# Shaping a minibinder against a Bradyrhizobium DUF1311 protein

Let's begin with a tyrosine. It sits on a helix of our target, a DUF1311 domain-containing protein from Bradyrhizobium, and our starting design, an 89-residue helical minibinder, surrounds it with both hydrophobic side chains and hydrogen-bonding partners. Every structure and effect you will meet comes from comparing computationally predicted interfaces, and none is measured.

Here is the target: MRLRFWVAGPALVLLEGFLGGAALAAEECQAKSTSMDDIVVALNAAPGCERAMKQFEACAYGASGDVQFGEVVEKKCEADFIGQLQPPQKLSYQRELRVCDQKYRSKSGTMYISATAFCRAEVAQRYSQRALKAGRAGR

And here is the starting binder: MSEKDLKIAMFWFQKLLKQGLPPDDVDEIMHLLEKVLKGEEVSDEEVEYTFKLLLKNLPEEVIEEFLESIKEISPEIYEEFMELVEEAE

Backbone model:
């Protein structure tokens, strides 16, 4: 006779009921529609780099339109650091963006265009995160 | 494919690339996922090949997450993968 104890797991899940799964930070696209204009509006409305990046993840097409969305996010993230970079650091940042542009040069298809846009936005996000962290540490 | 299906495909495409997989292996894994999303027939050989690519490239936690996504779409294909998981033990 074989006993299965999956019941404890399912019962715990039901009892946990998740404190309203919707109460967890929902990564839903805040755009009014799936049009590019409405998505750009939502990206610009996001307060700061991290929120813009989350909206990019939620709203993205997986296609060439993501180039434009990625550029909006890049500019929002750059606001946190670009004016503080010395010339050598600015060149390093631009080189990291070029690495993204070359990463998938042998691949075709609109999902790879989207992946490049995300790669570039993530570079800007990392620089933004470092700049914001340094500002807090330097109280 | 529906907008929901495209979001699932985009999520996995980005996640697989972020794991550092070779793009050619990503393309093969995505090919199977797209067939599953479309409800197209998937052969035993395709499941076996994709499973080998998953084992080659991904940590166990990410493989489990991928198979859970398959389960939500096609319990039948999920069971084929689970037969291979059991055989690998």

That tyrosine is the target's Tyr112. From helix 1 of the binder, Phe13 and Leu17 rest against it, and from helix 2, Asp27 and the backbone of Pro23 hydrogen-bond to it. Charges flank this core: the binder's Lys18 pairs with target Glu122, and its Asp24 and Asp27 pair with target Lys107.

Each variant is made from the best binder so far, which I call the template. Replacements are always in the binder, and they carry forward only when the variant beats the template.

## The face of helix 1

We start with valine in place of Lys7, serine in place of Met10, valine in place of Phe13 and tyrosine in place of Gln14. When these are modeled, the complex is greatly destabilized. In the template, Lys7 hydrogen-bonds to the target's backbone at Ala58 and Ala60, Met10 lies between target residues 60 to 62 and Met111, Phe13 covers target Met111 and Tyr112, and Gln14 leans on target Phe118. The variant has no reliable placement. Smaller side chains probably leave gaps, but we cannot single one out.

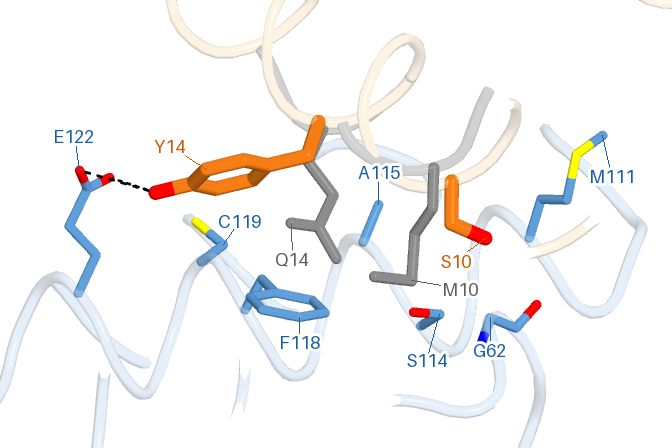
Serine in place of Met10 and tyrosine in place of Gln14, with old side chains gray, new ones orange, and target residues, including Met111 and Phe118, blue. The close-ups each come from a single predicted structure, whose polar contacts are dashed; only those that persist from model to model count as bonds in the text.

Now take histidine in place of Glu3, phenylalanine in place of Met10, and leucine in place of both Lys7 and Lys18. Bearing these, the binder is predicted to bind far less strongly. Its position becomes uncertain, so we reason from the old contacts. Leucine can supply neither the hydrogen bonds of Lys7 nor the salt bridge of Lys18, and a rigid ring may fit poorly where Met10 lies against the target's backbone.

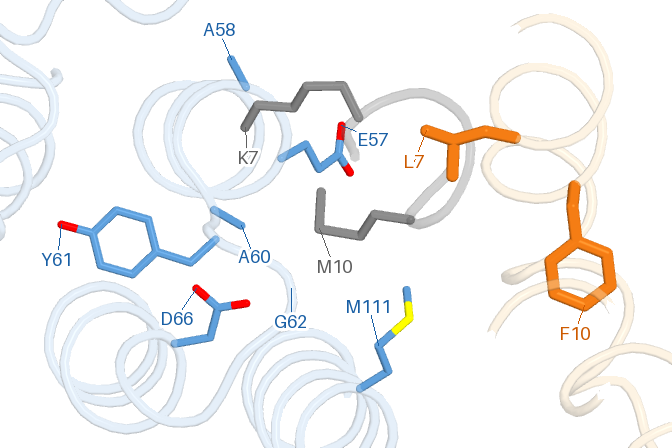
Phenylalanine in place of Met10 and leucine in place of Lys7, laid onto the template's pose near target Ala58, Ala60 and Met111.

The next variant has histidine in place of Glu3, isoleucine in place of Phe13, phenylalanine in place of Gln14 and valine in place of Leu17. Against the template, its predicted binding is judged far worse. No dependable complex emerges. Phe13 and Leu17 normally cover the target's Tyr104, Met111 and Tyr112, and shorter, beta-branched side chains may reach that surface less well.

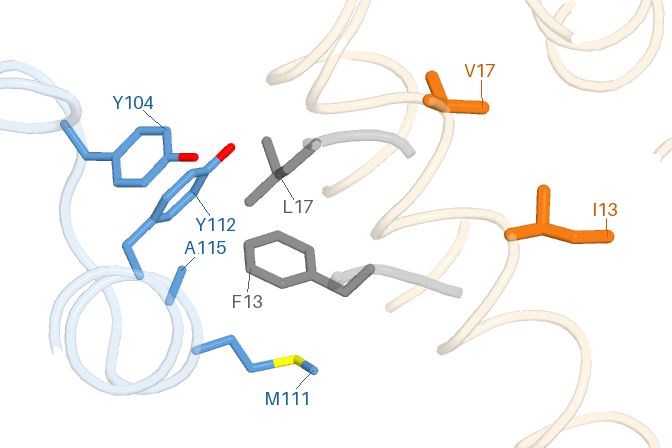
Valine in place of Leu17 and isoleucine in place of Phe13, laid onto the template's pose beside target Tyr104, Met111 and Tyr112.

Suppose we put leucine in place of Glu3, Phe13 and Gln14, and tyrosine in place of Leu17. When this is modeled, the complex is sharply destabilized. The ring that meets target Met111 and Tyr112 is gone, and a bulky one arrives at the position facing target Tyr104. Shape may matter here beyond simple greasiness, though there is no trustworthy arrangement to inspect.

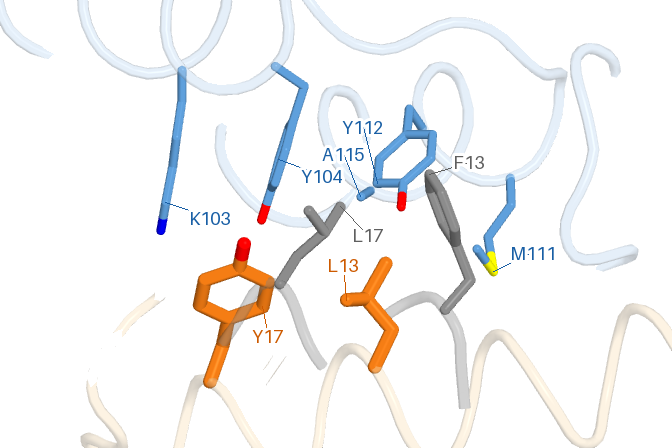
Leucine in place of Phe13 and tyrosine in place of Leu17, with target Tyr104, Met111 and Tyr112.

## Around the target's Lys107 and Glu122

Here we have leucine in place of both Lys7 and Pro23, isoleucine in place of Leu17 and glutamate in place of Asp24. With these replacements, the binder is expected to bind much less strongly. In the template, Pro23 nestles against target Lys107 and Tyr112, while Asp24 pairs with that lysine. Glutamate keeps the charge, yet the variant finds no clear position. Altered packing or the missing hydrogen bonds of Lys7 could be responsible.

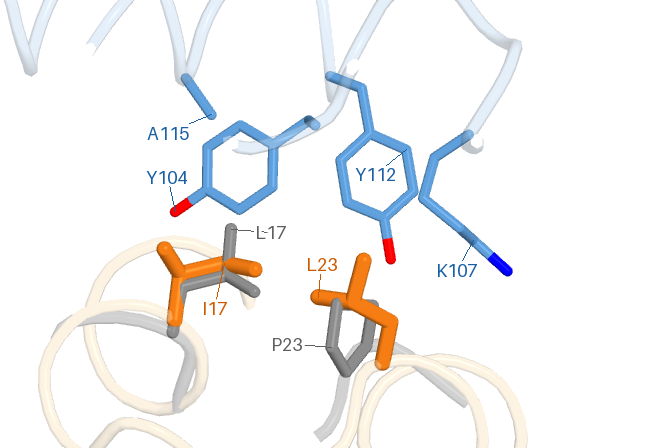
Leucine in place of Pro23 and isoleucine in place of Leu17, laid onto the template's pose near target Tyr104, Lys107 and Tyr112.

Consider arginine in place of Gln14. Compared with the template, its predicted binding is better. Arginine keeps glutamine's contact with target Phe118 and adds a salt bridge to target Glu122. It seems to suit a spot where a ring sits beside an acid, offering a long stem to one and a positive tip to the other. The binder also shifts, bringing its Val85 against target Phe5. This becomes our template.

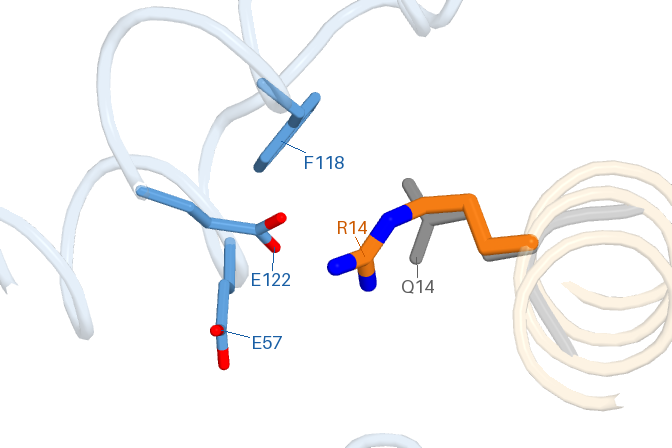
Arginine in place of Gln14, with the old binder laid onto the new pose, beside target Glu57, Phe118 and Glu122.

Onto it go lysine in place of Met10, glutamate in place of Asp24, isoleucine in place of Val26 and phenylalanine in place of Asp27. When these are modeled, the complex is severely destabilized. Val26 only grazes target Tyr112, but Asp27 hydrogen-bonds to it and pairs with target Lys107, and phenylalanine can do neither. Lysine also brings a charge to the largely nonpolar seat of Met10. Either could explain why the binder cannot be placed with confidence.

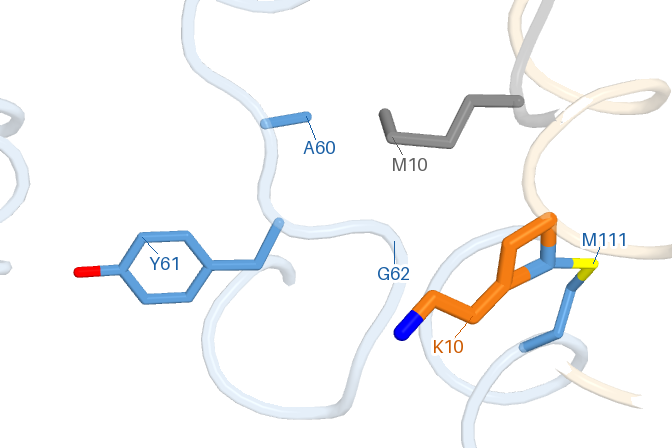
Lysine in place of Met10, with target Ala60, Tyr61, Gly62 and Met111.

## The core and its outskirts

Over on helix 4, we put aspartate in place of Glu60. Bearing this alone, the binder is predicted to bind far less strongly. Glu60 rests against target Phe5, and aspartate has the same charge with one less methylene of reach. The whole placement becomes doubtful, which that small contact does not really explain.

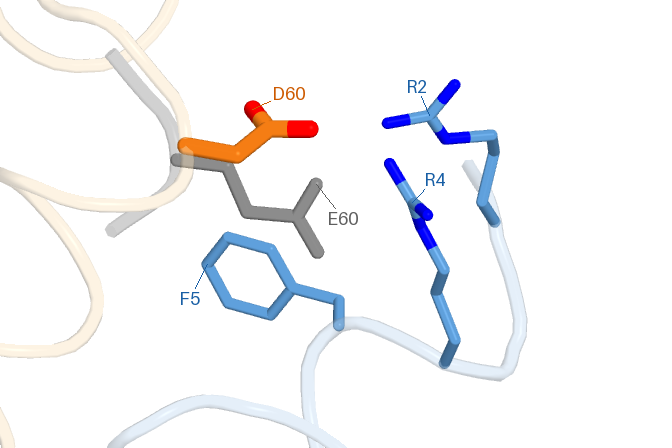
Aspartate in place of Glu60, laid onto the template's pose near target Arg2, Arg4 and Phe5.

Back on helix 1, a variant has lysine in place of Phe11. Its computed binding is judged about equivalent to the template's. Neither side chain keeps a steady contact with the target, which is presumably why so large a chemical change is tolerated. The template keeps Phe11.

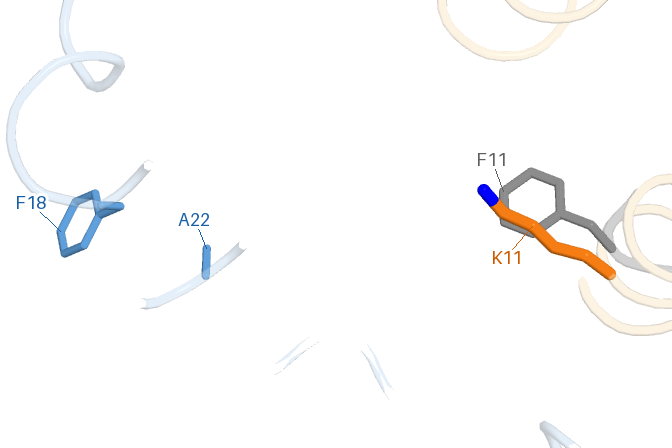
Lysine in place of Phe11, with target Phe18 and Ala22.

Next come arginine in place of Phe13, alanine in place of Arg14, serine in place of Asp27 and phenylalanine in place of Glu61. Modeled together, they strongly destabilize the complex. Glu61 has no regular partner, but the other replacements remove salt bridges to target Glu122 and Lys107 and put a charge at the position facing target Met111. Those are plausible reasons why no convincing fit remains.

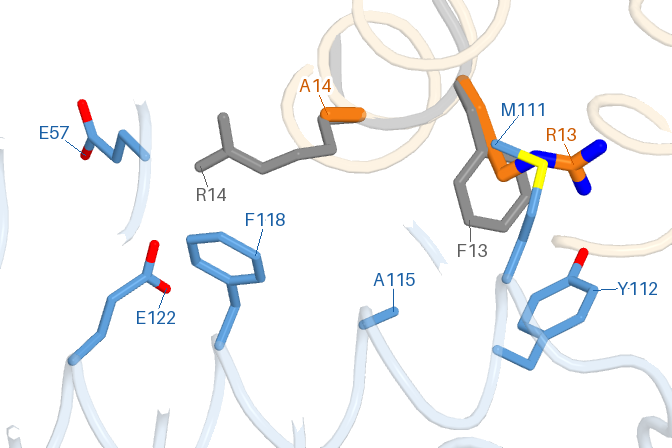
Arginine in place of Phe13 and alanine in place of Arg14, laid onto the template's pose near target Met111, Tyr112, Phe118 and Glu122.

What about methionine in place of Leu17? With this replacement, the binder is expected to bind much less strongly. Leucine fits against target Tyr104 and Tyr112, whereas the methionine variant has no secure position. Both are hydrophobic, so I infer that this spot prefers leucine's compact fork to a longer, more flexible chain.

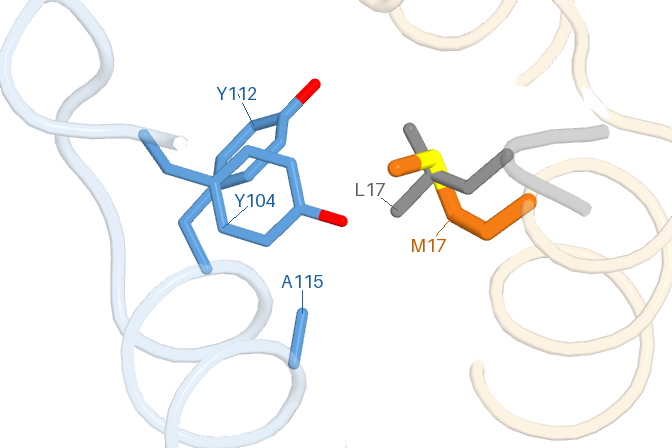
Methionine in place of Leu17, with target Tyr104, Tyr112 and Ala115.

Another variant has methionine in place of Phe11, tyrosine in place of Arg14, and tryptophan in place of both Asp24 and Glu89. Set against the template, its predicted binding is far worse. Glu89 merely brushes the start of the target chain, but Arg14 and Asp24 pair with target Glu122 and Lys107. Trading both charges for bulky rings may be what leaves the complex ill defined.

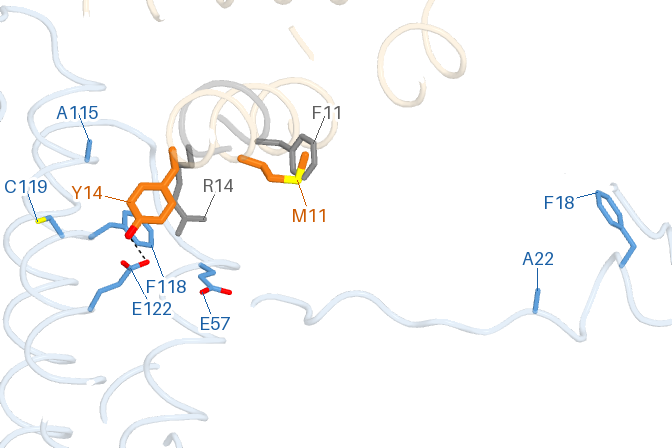
Tyrosine in place of Arg14 and methionine in place of Phe11, with target Phe18, Phe118 and Glu122.

Now we combine methionine in place of Leu6, leucine in place of Met10, tyrosine in place of Pro23 and aspartate in place of Glu60. When this is modeled, the complex is stabilized. Tyr23 gives up proline's contacts with target Tyr112, but stays against target Tyr104 and Lys107 and reaches the backbone of target Lys103 with a hydrogen bond. Leu10 holds on to target Ala60, Gly62 and Met111, though neither it nor Met6 steadily touches target Tyr61. Asp60 leaves target Phe5 and only skims Arg2 and Trp6 nearby. Elsewhere, the binder's Leu55 gains target Leu3, and its Leu17 loses target Tyr112.

The new hydrogen bond is an appealing explanation, but nothing isolates it. Notice, too, that Asp60, so costly alone, is tolerated in this company. All four replacements enter the template.

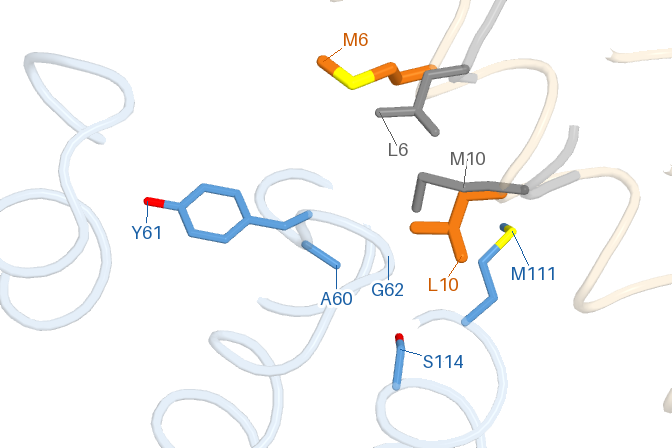
Leucine in place of Met10 and methionine in place of Leu6, with target Ala60, Tyr61, Gly62 and Met111.

## The target's Thr34 and N-terminal stretch

Take phenylalanine in place of Glu3, threonine in place of Asp24, phenylalanine in place of Lys71 and histidine in place of Tyr78. Bearing these, the binder is predicted to bind with about the same strength. Phe3 settles against target Thr34 and Tyr61, while Thr24 loses the salt bridge to target Lys107. Phe71, on helix 4, finds no lasting partner, and His78, on helix 5, just grazes target Trp6. As the binder shifts, its Lys7 hydrogen-bonds to the backbone of target Glu57 and its Met30 meets target Met111. Gains and losses may cancel, and the template stands.

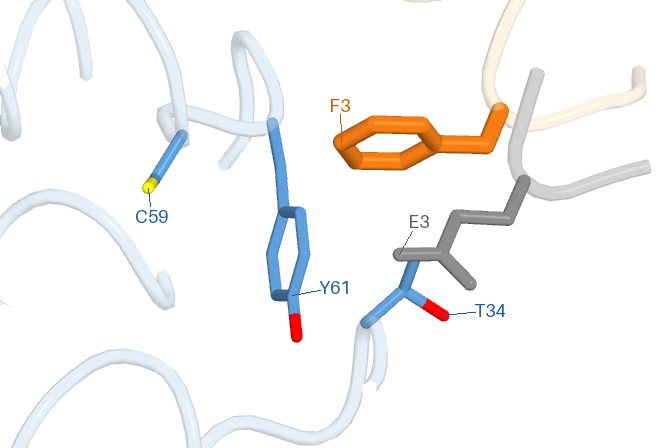
Phenylalanine in place of Glu3, with target Thr34, Cys59 and Tyr61.

On helix 3, a variant has alanine in place of Leu55. Its modeled binding is judged roughly equal to the template's. The binder shifts, and this position loses both its packing against target Leu3 and a backbone hydrogen bond to target Arg2. Those loop contacts apparently contribute little. We keep Leu55.

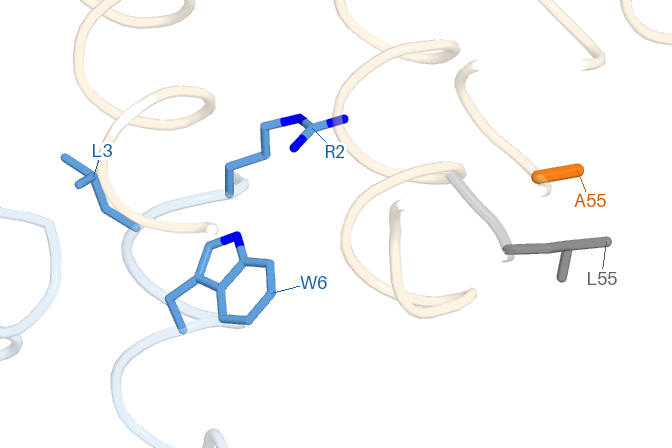
Alanine in place of Leu55, with target Arg2, Leu3 and Trp6.

When asparagine in place of Glu3 is modeled, the complex is essentially unaffected. Like glutamate, asparagine hardly reaches target Thr34, so the negative charge seems dispensable. The binder's Leu55 picks up packing against target Arg2 without evident benefit, and the template is unchanged.

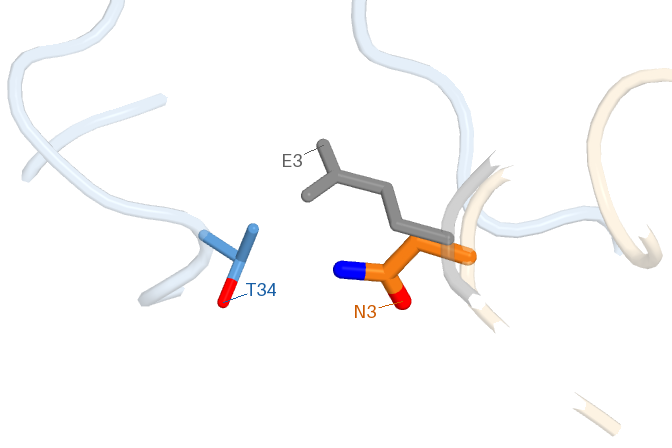
Asparagine in place of Glu3, beside target Thr34.

At the binder's tail, we put asparagine in place of Glu89. With it, the binder is expected to bind about as strongly as before. Glutamate brushes target Leu3 and Arg4, and asparagine sits closer against that leucine, but a contact between two chain ends may be too mobile to matter. The template keeps Glu89.

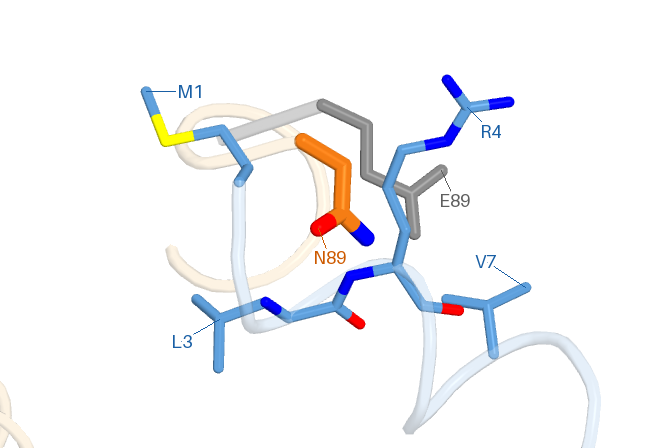
Asparagine in place of Glu89, with target Met1, Leu3, Arg4 and Val7.

Now consider isoleucine in place of Glu3, lysine in place of Phe11, valine in place of Leu55 and asparagine in place of Glu89. Against the template, this variant's predicted binding is judged far better. Ile3 lies against target Thr34 and Tyr61. Its neighbors close in too, with Met6 and Lys7 meeting that same tyrosine and Lys7 also touching target Cys59. Val55 trades target Arg2 and Leu3 for target Met1, Lys11 drops a faint contact with target Leu24, and Asn89 only skims the target's N-terminal loop.

Lys11 and Asn89 each make little difference when tried alone, so tighter packing around target Tyr61 is a reasonable suspect. Still, Phe3 reaches the same residues in a variant with no net gain, and the credit has to stay with the combination. All four are kept.

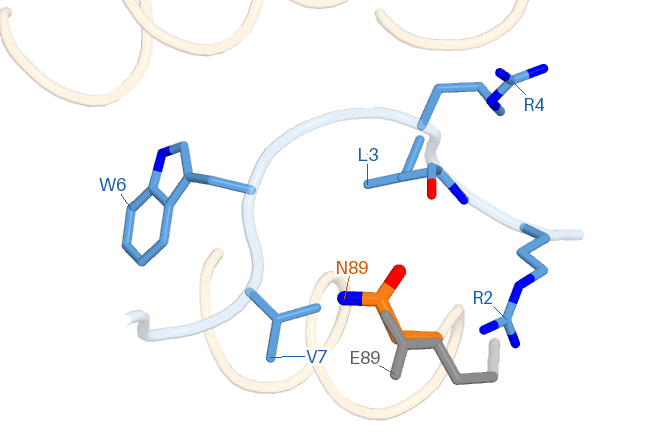
Asparagine in place of Glu89 within the combined variant, with target Arg2, Leu3 and Val7.

## The whole interface

That variant is our best overall. Its modeled interface is confident, and it is predicted to bind far better than the starting design, from which it differs at Ile3, Met6, Leu10, Lys11, Arg14, Tyr23, Val55, Asp60 and Asn89.

Here is its sequence: MSIKDMKIALKWFRKLLKQGLPYDDVDEIMHLLEKVLKGEEVSDEEVEYTFKLLVKNLPDEVIEEFLESIKEISPEIYEEFMELVEEAN

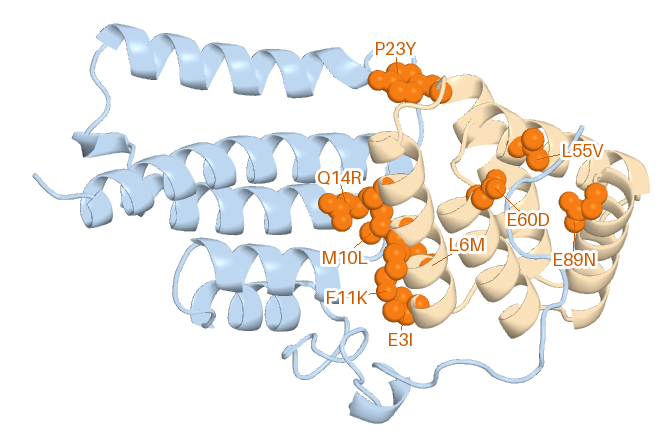
The whole final complex, with the target pale blue, the binder pale orange, and side chains that differ from the start as orange spheres.

So what does this target want? The predictions favor a closely fitted hydrophobic stripe along helix 1. Ile3 and Met6 gather around target Tyr61, joined by Lys7, which also hydrogen-bonds to the backbone of target Ala58. An aliphatic side chain at position 10, leucine or methionine, meets target Met111. The ring of Phe13 covers target Met111 and Tyr112, and Leu17 rests on target Tyr104.

Around that stripe, they favor complementary polar groups: positive Arg14 and Lys18 for target Glu122, and acidic Asp24 and Asp27 for target Lys107, with Asp27 also hydrogen-bonding to target Tyr112. Arg14 is the only gain shown in isolation, while Asp24 can be lost in at least one combination. Tyr23 offers a ring to target Tyr104 and a hydrogen bond to the backbone of target Lys103. Farther out, the binder's Phe51, Val55, Asp60, Glu64 and Met82 meet the target's N-terminal loop.

Positions 11, 55 and 89 look forgiving, whereas position 60 depends heavily on its context. The predictions disfavor even methionine in place of Leu17, and they go against every combination that removes Lys7, Phe13, Arg14, Lys18 or Asp27, although none of those losses is tested alone. What they favor is keeping that core intact and adding well-matched contacts along its edges.